Substitutions in a minibinder against a zinc ribbon protein

The target, a zinc ribbon domain-containing protein from a Candidatus Rokubacteria bacterium: MSHRERRRILICPASGHAVNDPVGPFCGDHGARMFSDCPACGSEWSRTRDPRGEKGTDFCAQCGNPAPWLSRTELIQWLKACVQATDLEPAKRRELQEALDRIAELAPDDTKTAAGWDRLRAVAPRVWELAKPVINVLIGEGVRKMLRL

The starting binder, 66 residues long: QSSSLSLAQLVALDFNMKRAKNYIQELERKIDDGDADEDDIELYEDNKKEFEKYKQRYEEAKKEYQ

Modelled complex:
């Protein structure tokens, strides 16, 4: 690809679909302001192809920031992968995996989730830090109040 | 701080790589069943290239993390 080629590609934050040479900054399907750069690190957001068409990747390839279109279920699976990749003892990793599984089965504002989130924060603060940008998707308002977030 | 970033990078590459692999497998089934058109074959080849790119980046990042 030529360094001087100025093909403009924007990605809709609602669905991840990519638009080549868009007319304006808003998605025609969803009305959302589209983006090209990772909001966390500024790197150009990578694209991939899947059965539904060309889309942005689910995670920034440079810094790992999760895409805005990921569901709560997908974000919890991501946190489980982050726990698995830590250097925590296997028993602690299993404990957090089980806590996240229980959280995934409950509504975001179910107060039963508070203990599991508190445990994640205490045992794997590095993973907890990664969850902060998406805390509103992961944890309901009432539970966030209980956790003093 | 930088340890959290390295962890996020490894996990992101792994997820992006697995997504590409899953799509490759879906296209392989379609090709094997005789249901793939020229667009499907092009997408298959593109995703194989993306998978190898992510795999190489993942292996490089894993060395840095350790």
């Amino acid at each position: 690809m030529s360094h001087r080629e100025r093909r403009r590609i924007l990605i809709c934050p609602a669905s991840g679909h990519a638009v080549n040479d868009p007319v304006g900054p808003f998605c025609g399907d969803h009305g959302a302001r589209m983006f090209s750069d990772c909001p966390a690190c500024g790197s150009e957001w990578s694209r991939t192809r899947d059965p539904r068409g060309e889309k942005g990747t689910d995670f920034c390839a440079q810094c790992g920031n999760p895409a805005p279109w990921l569901s709560r279920t997908e974000l919890i699976q991501w946190l489980k992968a982050c726990v698995q990749a830590t250097d925590l003892e296997p028993a602690k990793r299993r404990e957090l995996q089980e806590a996240l599984d229980r959280i995934a089965e409950l509504a975001p504002d179910d107060t039963k989730t508070a203990a599991g989130w508190d445990r994640l924060r205490a045992v794997a603060p590095r993973v907890w830090e990664l969850a902060k940008p998406v805390i509103n998707v992961l944890i309901g308002e009432g539970v966030r109040k209980m956790l003093r977030l | 701080q930088s340890s959290s970033l390295s962890l996020a990078q490894l996990v992101a590459l792994d997820f992006n790589m697995k997504r590409a692999k899953n799509y490759i497998q879906e296209l392989e089934r379609k090709i094997d069943d005789g249901d793939a058109d020229e667009d499907d074959i092009e997408l298959y080849e593109d995703n194989k290239k993306e998978f190898e790119k992510y795999k190489q980046r993942y292996e490089e990042a894993k060395k840095e993390y350790q």

The site combines target strands and loops spanning roughly R49 to G64 with a helical surface bearing W78, A81, C82, A85 and L130. The binder lays its first helix across both parts, while its second helix reaches target R49. All structures and binding outcomes here are computational estimates, and none has been measured.

Round 1. With S to Y at position 3, V to M at position 11 and A to K at position 12, predicted binding weakens sharply. The model cannot place this variant reliably. In the starting binder, S3 grazes target R126, V11 sits against target A81 and C82, and A12 lies on target F59 and G64. All three replacements are larger, so crowding is plausible, though their effects cannot be separated here.

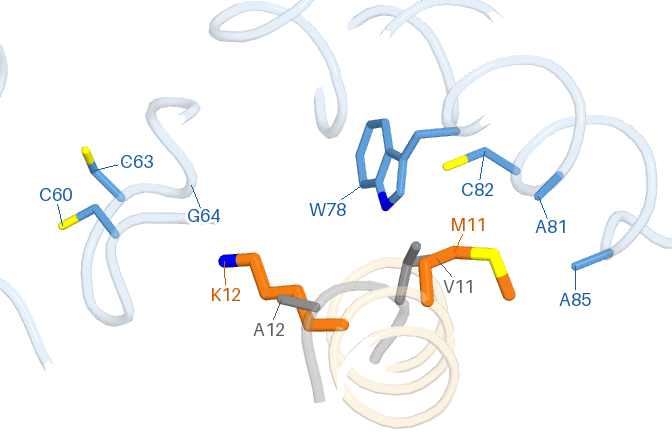
V to M at position 11 and A to K at position 12 near target G64, W78, A81 and C82, with old side chains gray, new ones orange and target residues blue. These views use one predicted model apiece and draw its polar contacts as dashes; some don't hold up in repeat predictions, and the text doesn't count them.

Round 2. Under L to R at position 5 and Q to D at position 9, predicted binding is impaired. No dependable pose emerges. Both original residues rest on target C63, and Q9 also hydrogen-bonds to the backbone of target Q62. Two charges may suit this patch poorly, and aspartate is shorter than glutamine and lacks its amide donor.

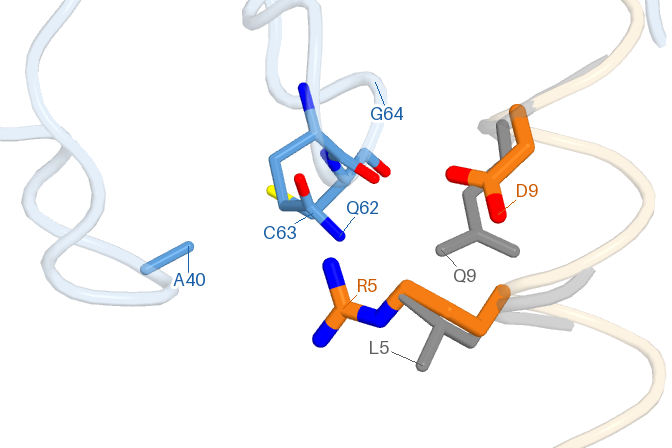
Q to D at position 9 and L to R at position 5, with target Q62, C63 and G64.

Round 3. For V to A at position 11, L to R at position 13 and L to V at position 43, the computed call is much weaker binding than the working design. The binder's placement becomes uncertain. Trimming V11 and L43 could cost packing against target A81, C82 and R49, while arginine brings charge to a position that only brushes target A61.

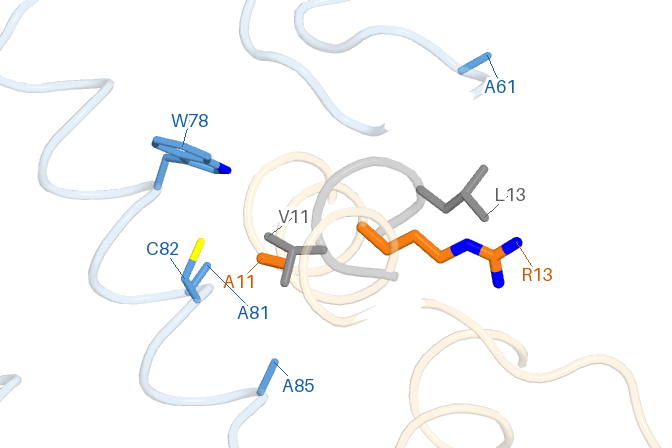
V to A at position 11 and L to R at position 13, with target A61, A81 and C82.

Round 4. As a result of S to D at position 3, R to T at position 19 and Y to F at position 65, predicted affinity is neither gained nor lost. Binder residue 19 gives up its salt bridge to target D58, residues 3 and 65 stay marginal, and binder L7 picks up target L130. The salt bridge appears dispensable, unless something else compensates. The starting binder remains the working design.

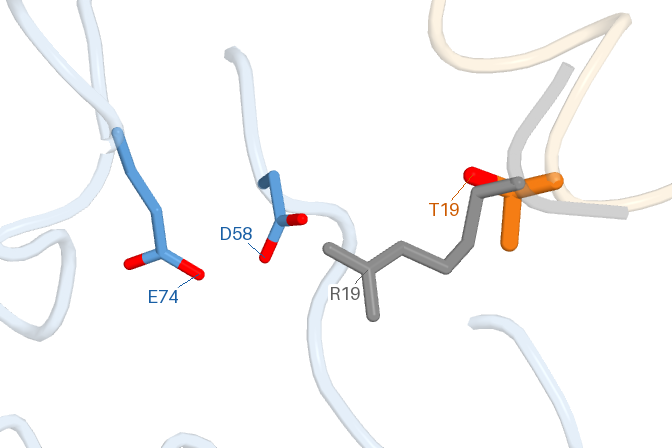
R to T at position 19, with target D58 and E74.

Round 5. The modelled effect of A to Q at position 8, R to D at position 19 and L to A at position 43 is favorable, and all three enter the working design. Q8 keeps alanine's contact with target L130 and extends to target G64, hydrogen-bonding to its backbone. A43 still meets target R49, and binder Y54 gains target A61. These contacts may outweigh the awkward placement of D19 beside the likewise negative target D58, but no substitution is isolated.

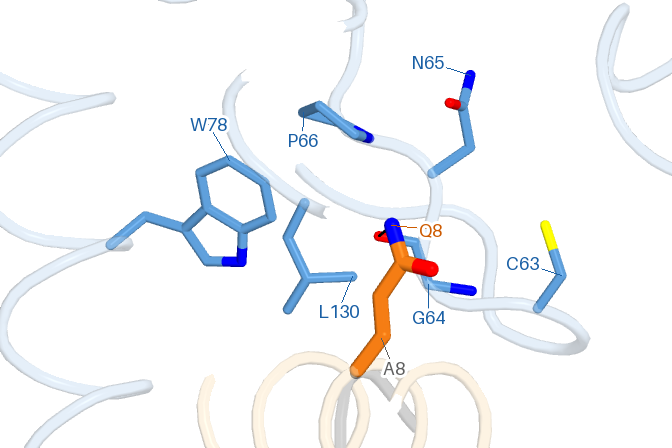
A to Q at position 8, with target C63, G64, N65 and L130.

Round 6. With F to Y at position 15 and D to G at position 40, predicted binding weakens. Y15 meets the same target residues as F15, namely F59, W78 and A81, and G40 loses only a glancing contact with target P51. The contacts explain little. A hydroxyl may be unwelcome in that hydrophobic patch, or glycine may loosen the second helix.

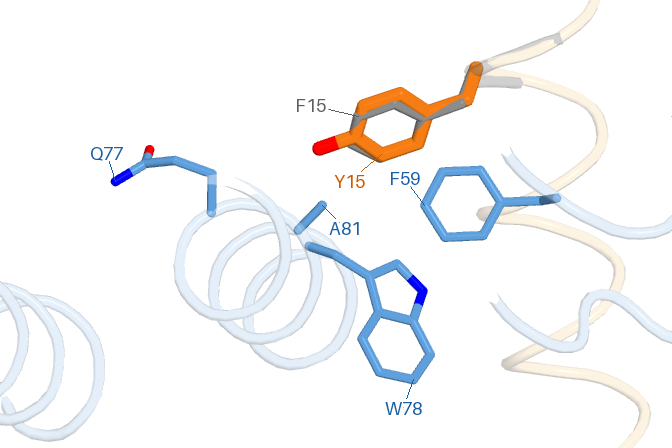
F to Y at position 15, with target F59, Q77, W78 and A81.

Round 7. Under L to I at position 7, predicted binding is preserved. The side chain shifts from target A85 to target C82 and T86, apparently trading one patch of packing for a comparable one. The working design keeps leucine.

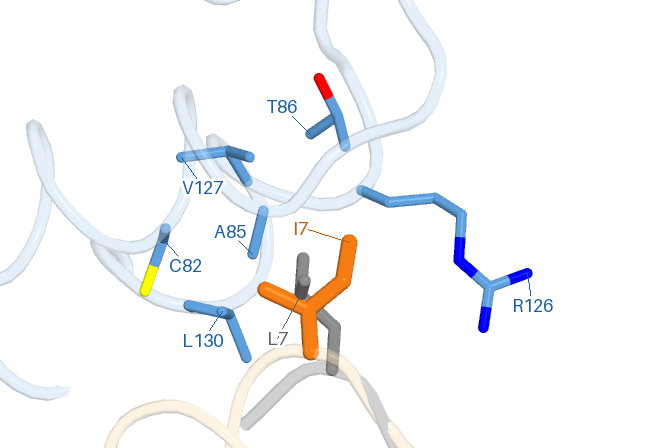
L to I at position 7, with target C82, A85 and T86.

Round 8. For N to V at position 16, E to Y at position 42 and R to F at position 57, the computed call is far weaker binding. There is no trustworthy pose. N16 had packed on target T57 and hydrogen-bonded to the backbone of target F59, and E42 had paired with target R49. Valine cannot make that hydrogen bond, nor tyrosine that salt bridge, so either loss could matter. Binder R57 had only skimmed target A61 and Q62.

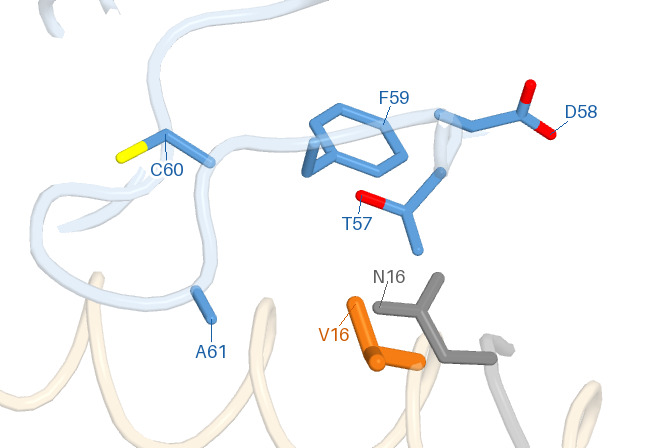
N to V at position 16, with target T57, D58 and F59.

Round 9. As a result of S to Y at position 3, much predicted affinity is lost. The model no longer docks the binder convincingly, a surprise given how lightly S3 touches target R126. An aromatic ring may be hard to accommodate here, whereas the smaller aspartate passed in round 4. This substitution could also account for round 1.

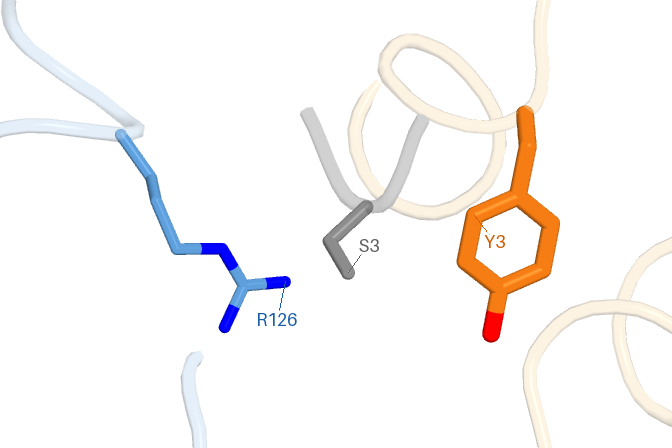
S to Y at position 3 near target R126, with the variant laid onto the earlier design's pose.

Round 10. The modelled effect of Y to L at position 23 is favorable, and leucine is carried forward. Tyrosine lay against target T48 and D50, whereas leucine keeps only D50. Meanwhile binder A43 gains target P51 and binder N47 packs against target R49. The smaller side chain probably lets the second helix settle closer.

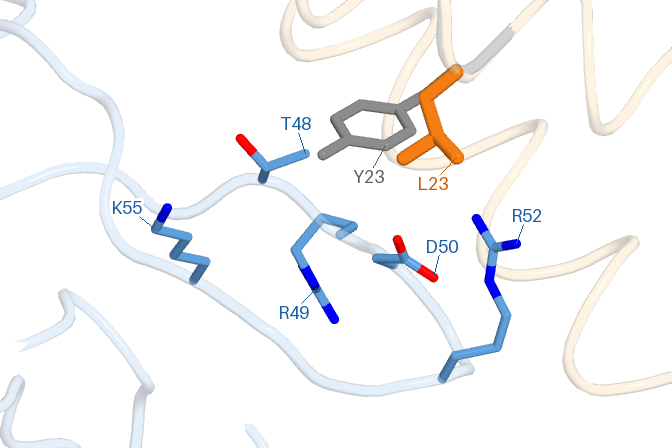
Y to L at position 23, with target T48, R49 and D50.

Round 11. With V to N at position 11, D to N at position 39 and K to S at position 53, predicted binding weakens greatly. The pose is unreliable. Binder D39 hardly reached target P51, and K53 had no consistent partner. Suspicion therefore falls on putting a polar amide against the nonpolar target A81 and C82, although that substitution is not tested alone.

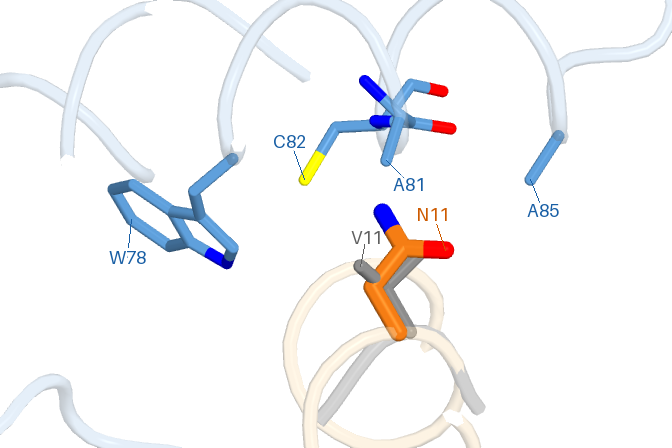
V to N at position 11 near target W78, A81 and C82, with the variant laid onto the earlier design's pose.

Round 12. Under S to E at position 3, Q to I at position 8 and V to L at position 11, predicted binding is severely impaired. No convincing complex forms in the model. Isoleucine cannot reproduce the hydrogen bond from Q8 to target G64, and leucine may overfill valine's space beside target A81 and C82. The part played by E3 is unclear.

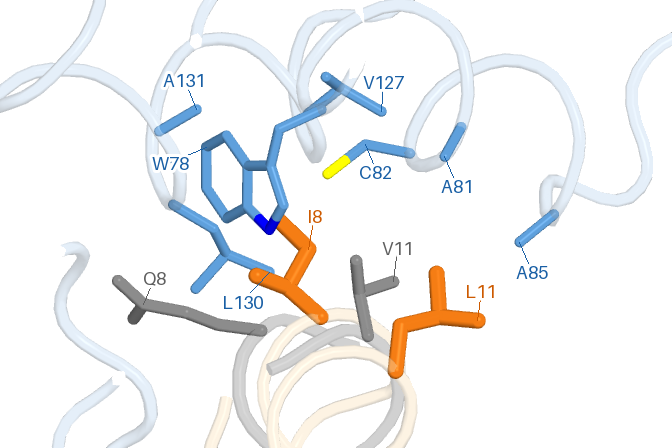
Q to I at position 8 and V to L at position 11, with target W78, A81, C82 and L130.

Round 13. For L to F at position 5, the computed call is much weaker binding. Leucine rested on target C63, but phenylalanine finds no lasting partner, and distant binder L27 also loses target P51. The ring seems to fit poorly enough to shift the whole binder.

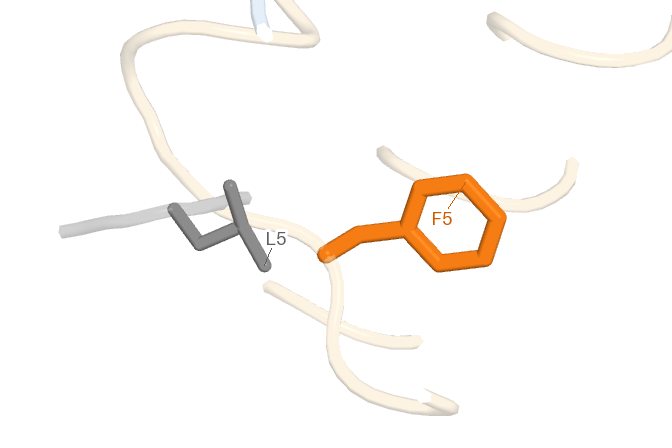
L to F at position 5, with the old binder laid onto the new pose and no target residue close enough to draw.

Round 14. As a result of A to G at position 12, predicted affinity is gained, and glycine joins the working design. Residue 12 now only grazes target F59 and G64, but others engage: binder Q8 hydrogen-bonds to the backbone of target C63, binder N16 packs against target F59, and binder Y54 reaches target S46. Glycine usually costs helix stability, but removing the methyl group here probably allows a closer approach to the loop.

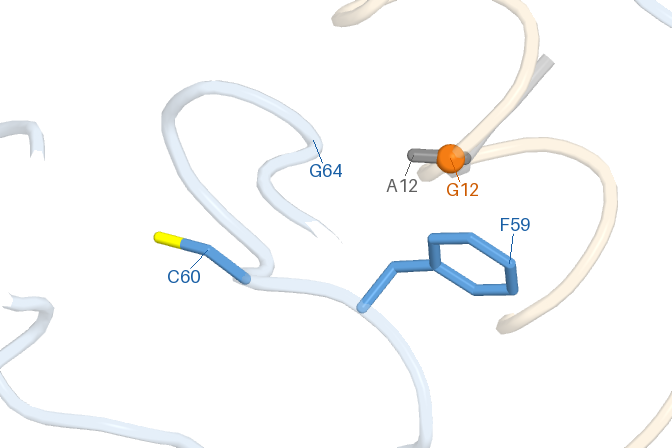
A to G at position 12, with target F59, C60 and G64.

Round 15. The modelled effect of L to I at position 7 and L to Y at position 27 is favorable, and both are kept. I7 moves from target A85 to target C82 and L130. Y27 retains leucine's contact with target P51, adds target R49 and hydrogen-bonds to the backbone of target D50, while binder E42 forms a salt bridge with R49. Since isoleucine alone was neutral in round 7, tyrosine is the likelier contributor, though the background has since changed.

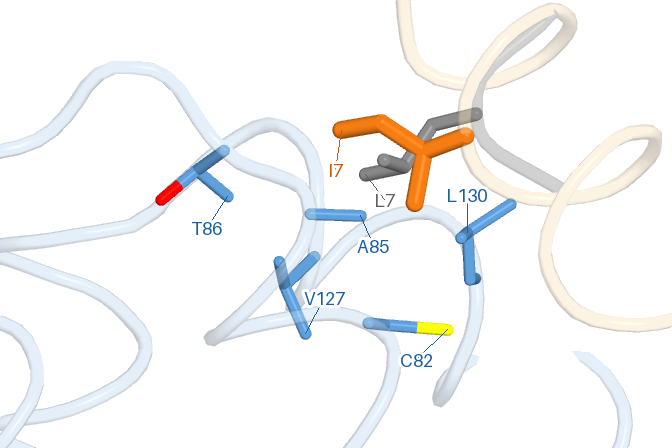
L to I at position 7, with target C82, A85 and L130.

Round 16. With Q to S at position 8 and L to M at position 13, predicted binding holds steady. Serine gives up packing on target G64 and N65 but hydrogen-bonds to the backbones of target C63 and G64, which may compensate. Methionine rests on target A61 as leucine did. Neither is adopted from this round.

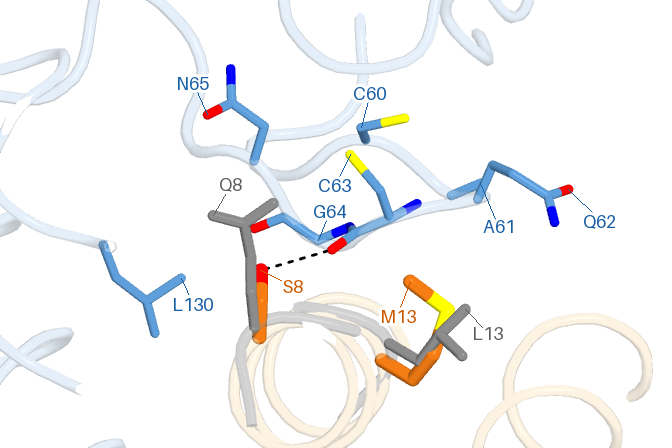
Q to S at position 8 and L to M at position 13, with target A61, C63, G64 and L130.

Round 17. Under S to E at position 3, L to M at position 13 and Y to F at position 54, predicted binding is improved, and all three are retained. E3 now packs against target R126, despite lying near the negative target D87. M13 stays on target A61, and F54 adds target T57 to tyrosine's contacts with S46 and A61. Binder R57 and Y65 gain hydrogen bonds to the backbones of target Q62 and A85, though two other backbone bonds disappear. The improvement cannot be assigned to one substitution.

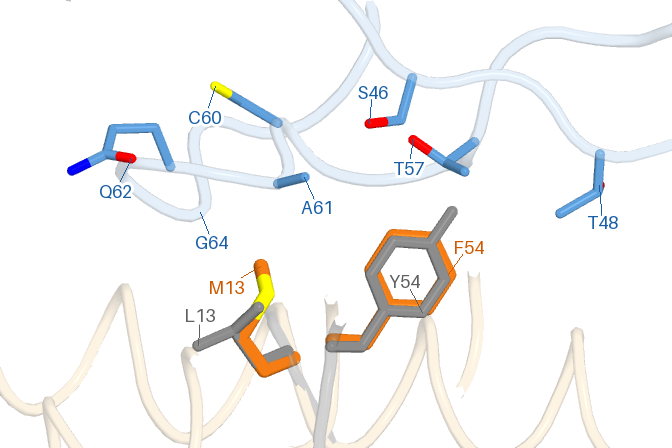
Y to F at position 54 and L to M at position 13, with target S46, T57 and A61.

Round 18. For M to Q at position 13 and K to R at position 53, the computed call is weaker binding. Q13 adds hydrogen bonds to the backbones of target C60 and A61, and R53 keeps lysine's bond to target S46. However, binder E50 loses target T48 and binder R57 loses its bond to target Q62. The new bonds may not repay those losses and the cost of stripping water from an amide.

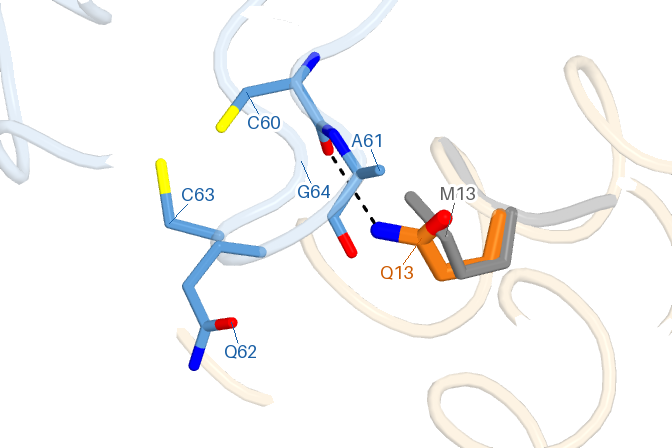
M to Q at position 13, with target C60, A61 and Q62.

Round 19. As a result of D to V at position 19, predicted affinity is neither gained nor lost. Valine removes the like-charge pairing with target D58 but makes no stable contact of its own. As in round 4, charge here seems to matter little, and aspartate stays.

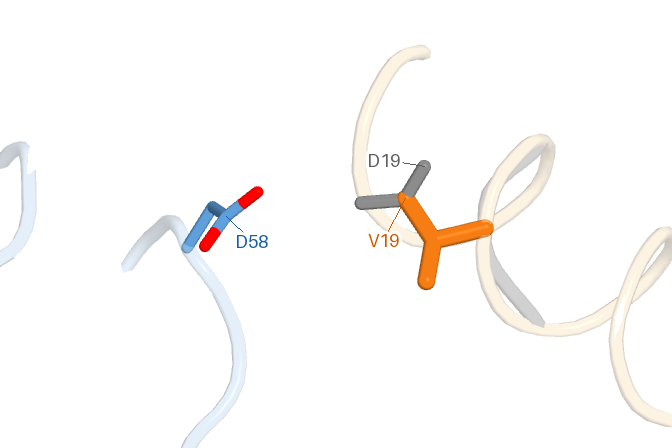
D to V at position 19, with target D58.

The best design is the one from round 17, which has a confidently modelled interface and is predicted to bind far better than the start: QSESLSIQQLVGMDFNMKDAKNLIQEYERKIDDGDADEDDIEAYEDNKKEFEKFKQRYEEAKKEYQ

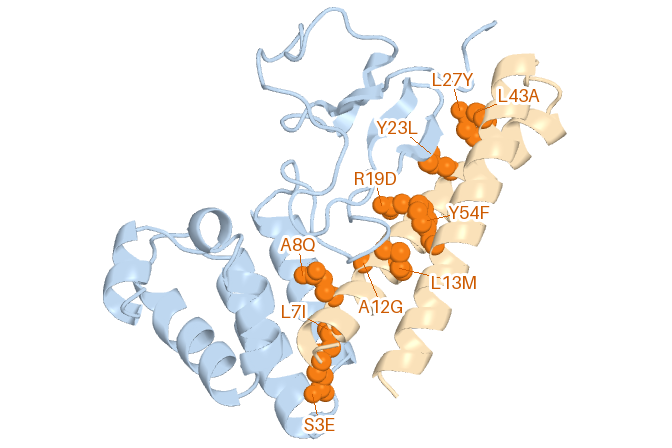
The whole final complex, with the target pale blue, the binder pale orange and side chains that differ from the start as orange spheres.

The predictions favor a first helix that lies close to this target. Against the target's helices, that means leucine or isoleucine at binder position 7, valine at 11 and phenylalanine at 15, although 11 and 15 were only changed alongside other positions. Along the target loop from F59 to G64, they favor leucine at 5, glycine at 12, leucine or methionine at 13, and polar side chains that reach the backbone: glutamine or serine at 8, glutamine at 9 and asparagine at 16. Around target R49 to P51, the favored arrangement has binder L23 and Y27, with E42 and D46 pairing with the arginine and N47 bonding to its backbone. Binder F54 covers target S46, T57 and A61.

The clearest things to avoid are tyrosine at 3 and phenylalanine at 5. Every variant that replaces V11 also fares badly in the predictions, while a salt bridge from position 19 appears unnecessary. At positions 12 and 23, the predicted gains come from smaller side chains that seem to let their neighbors reach the target.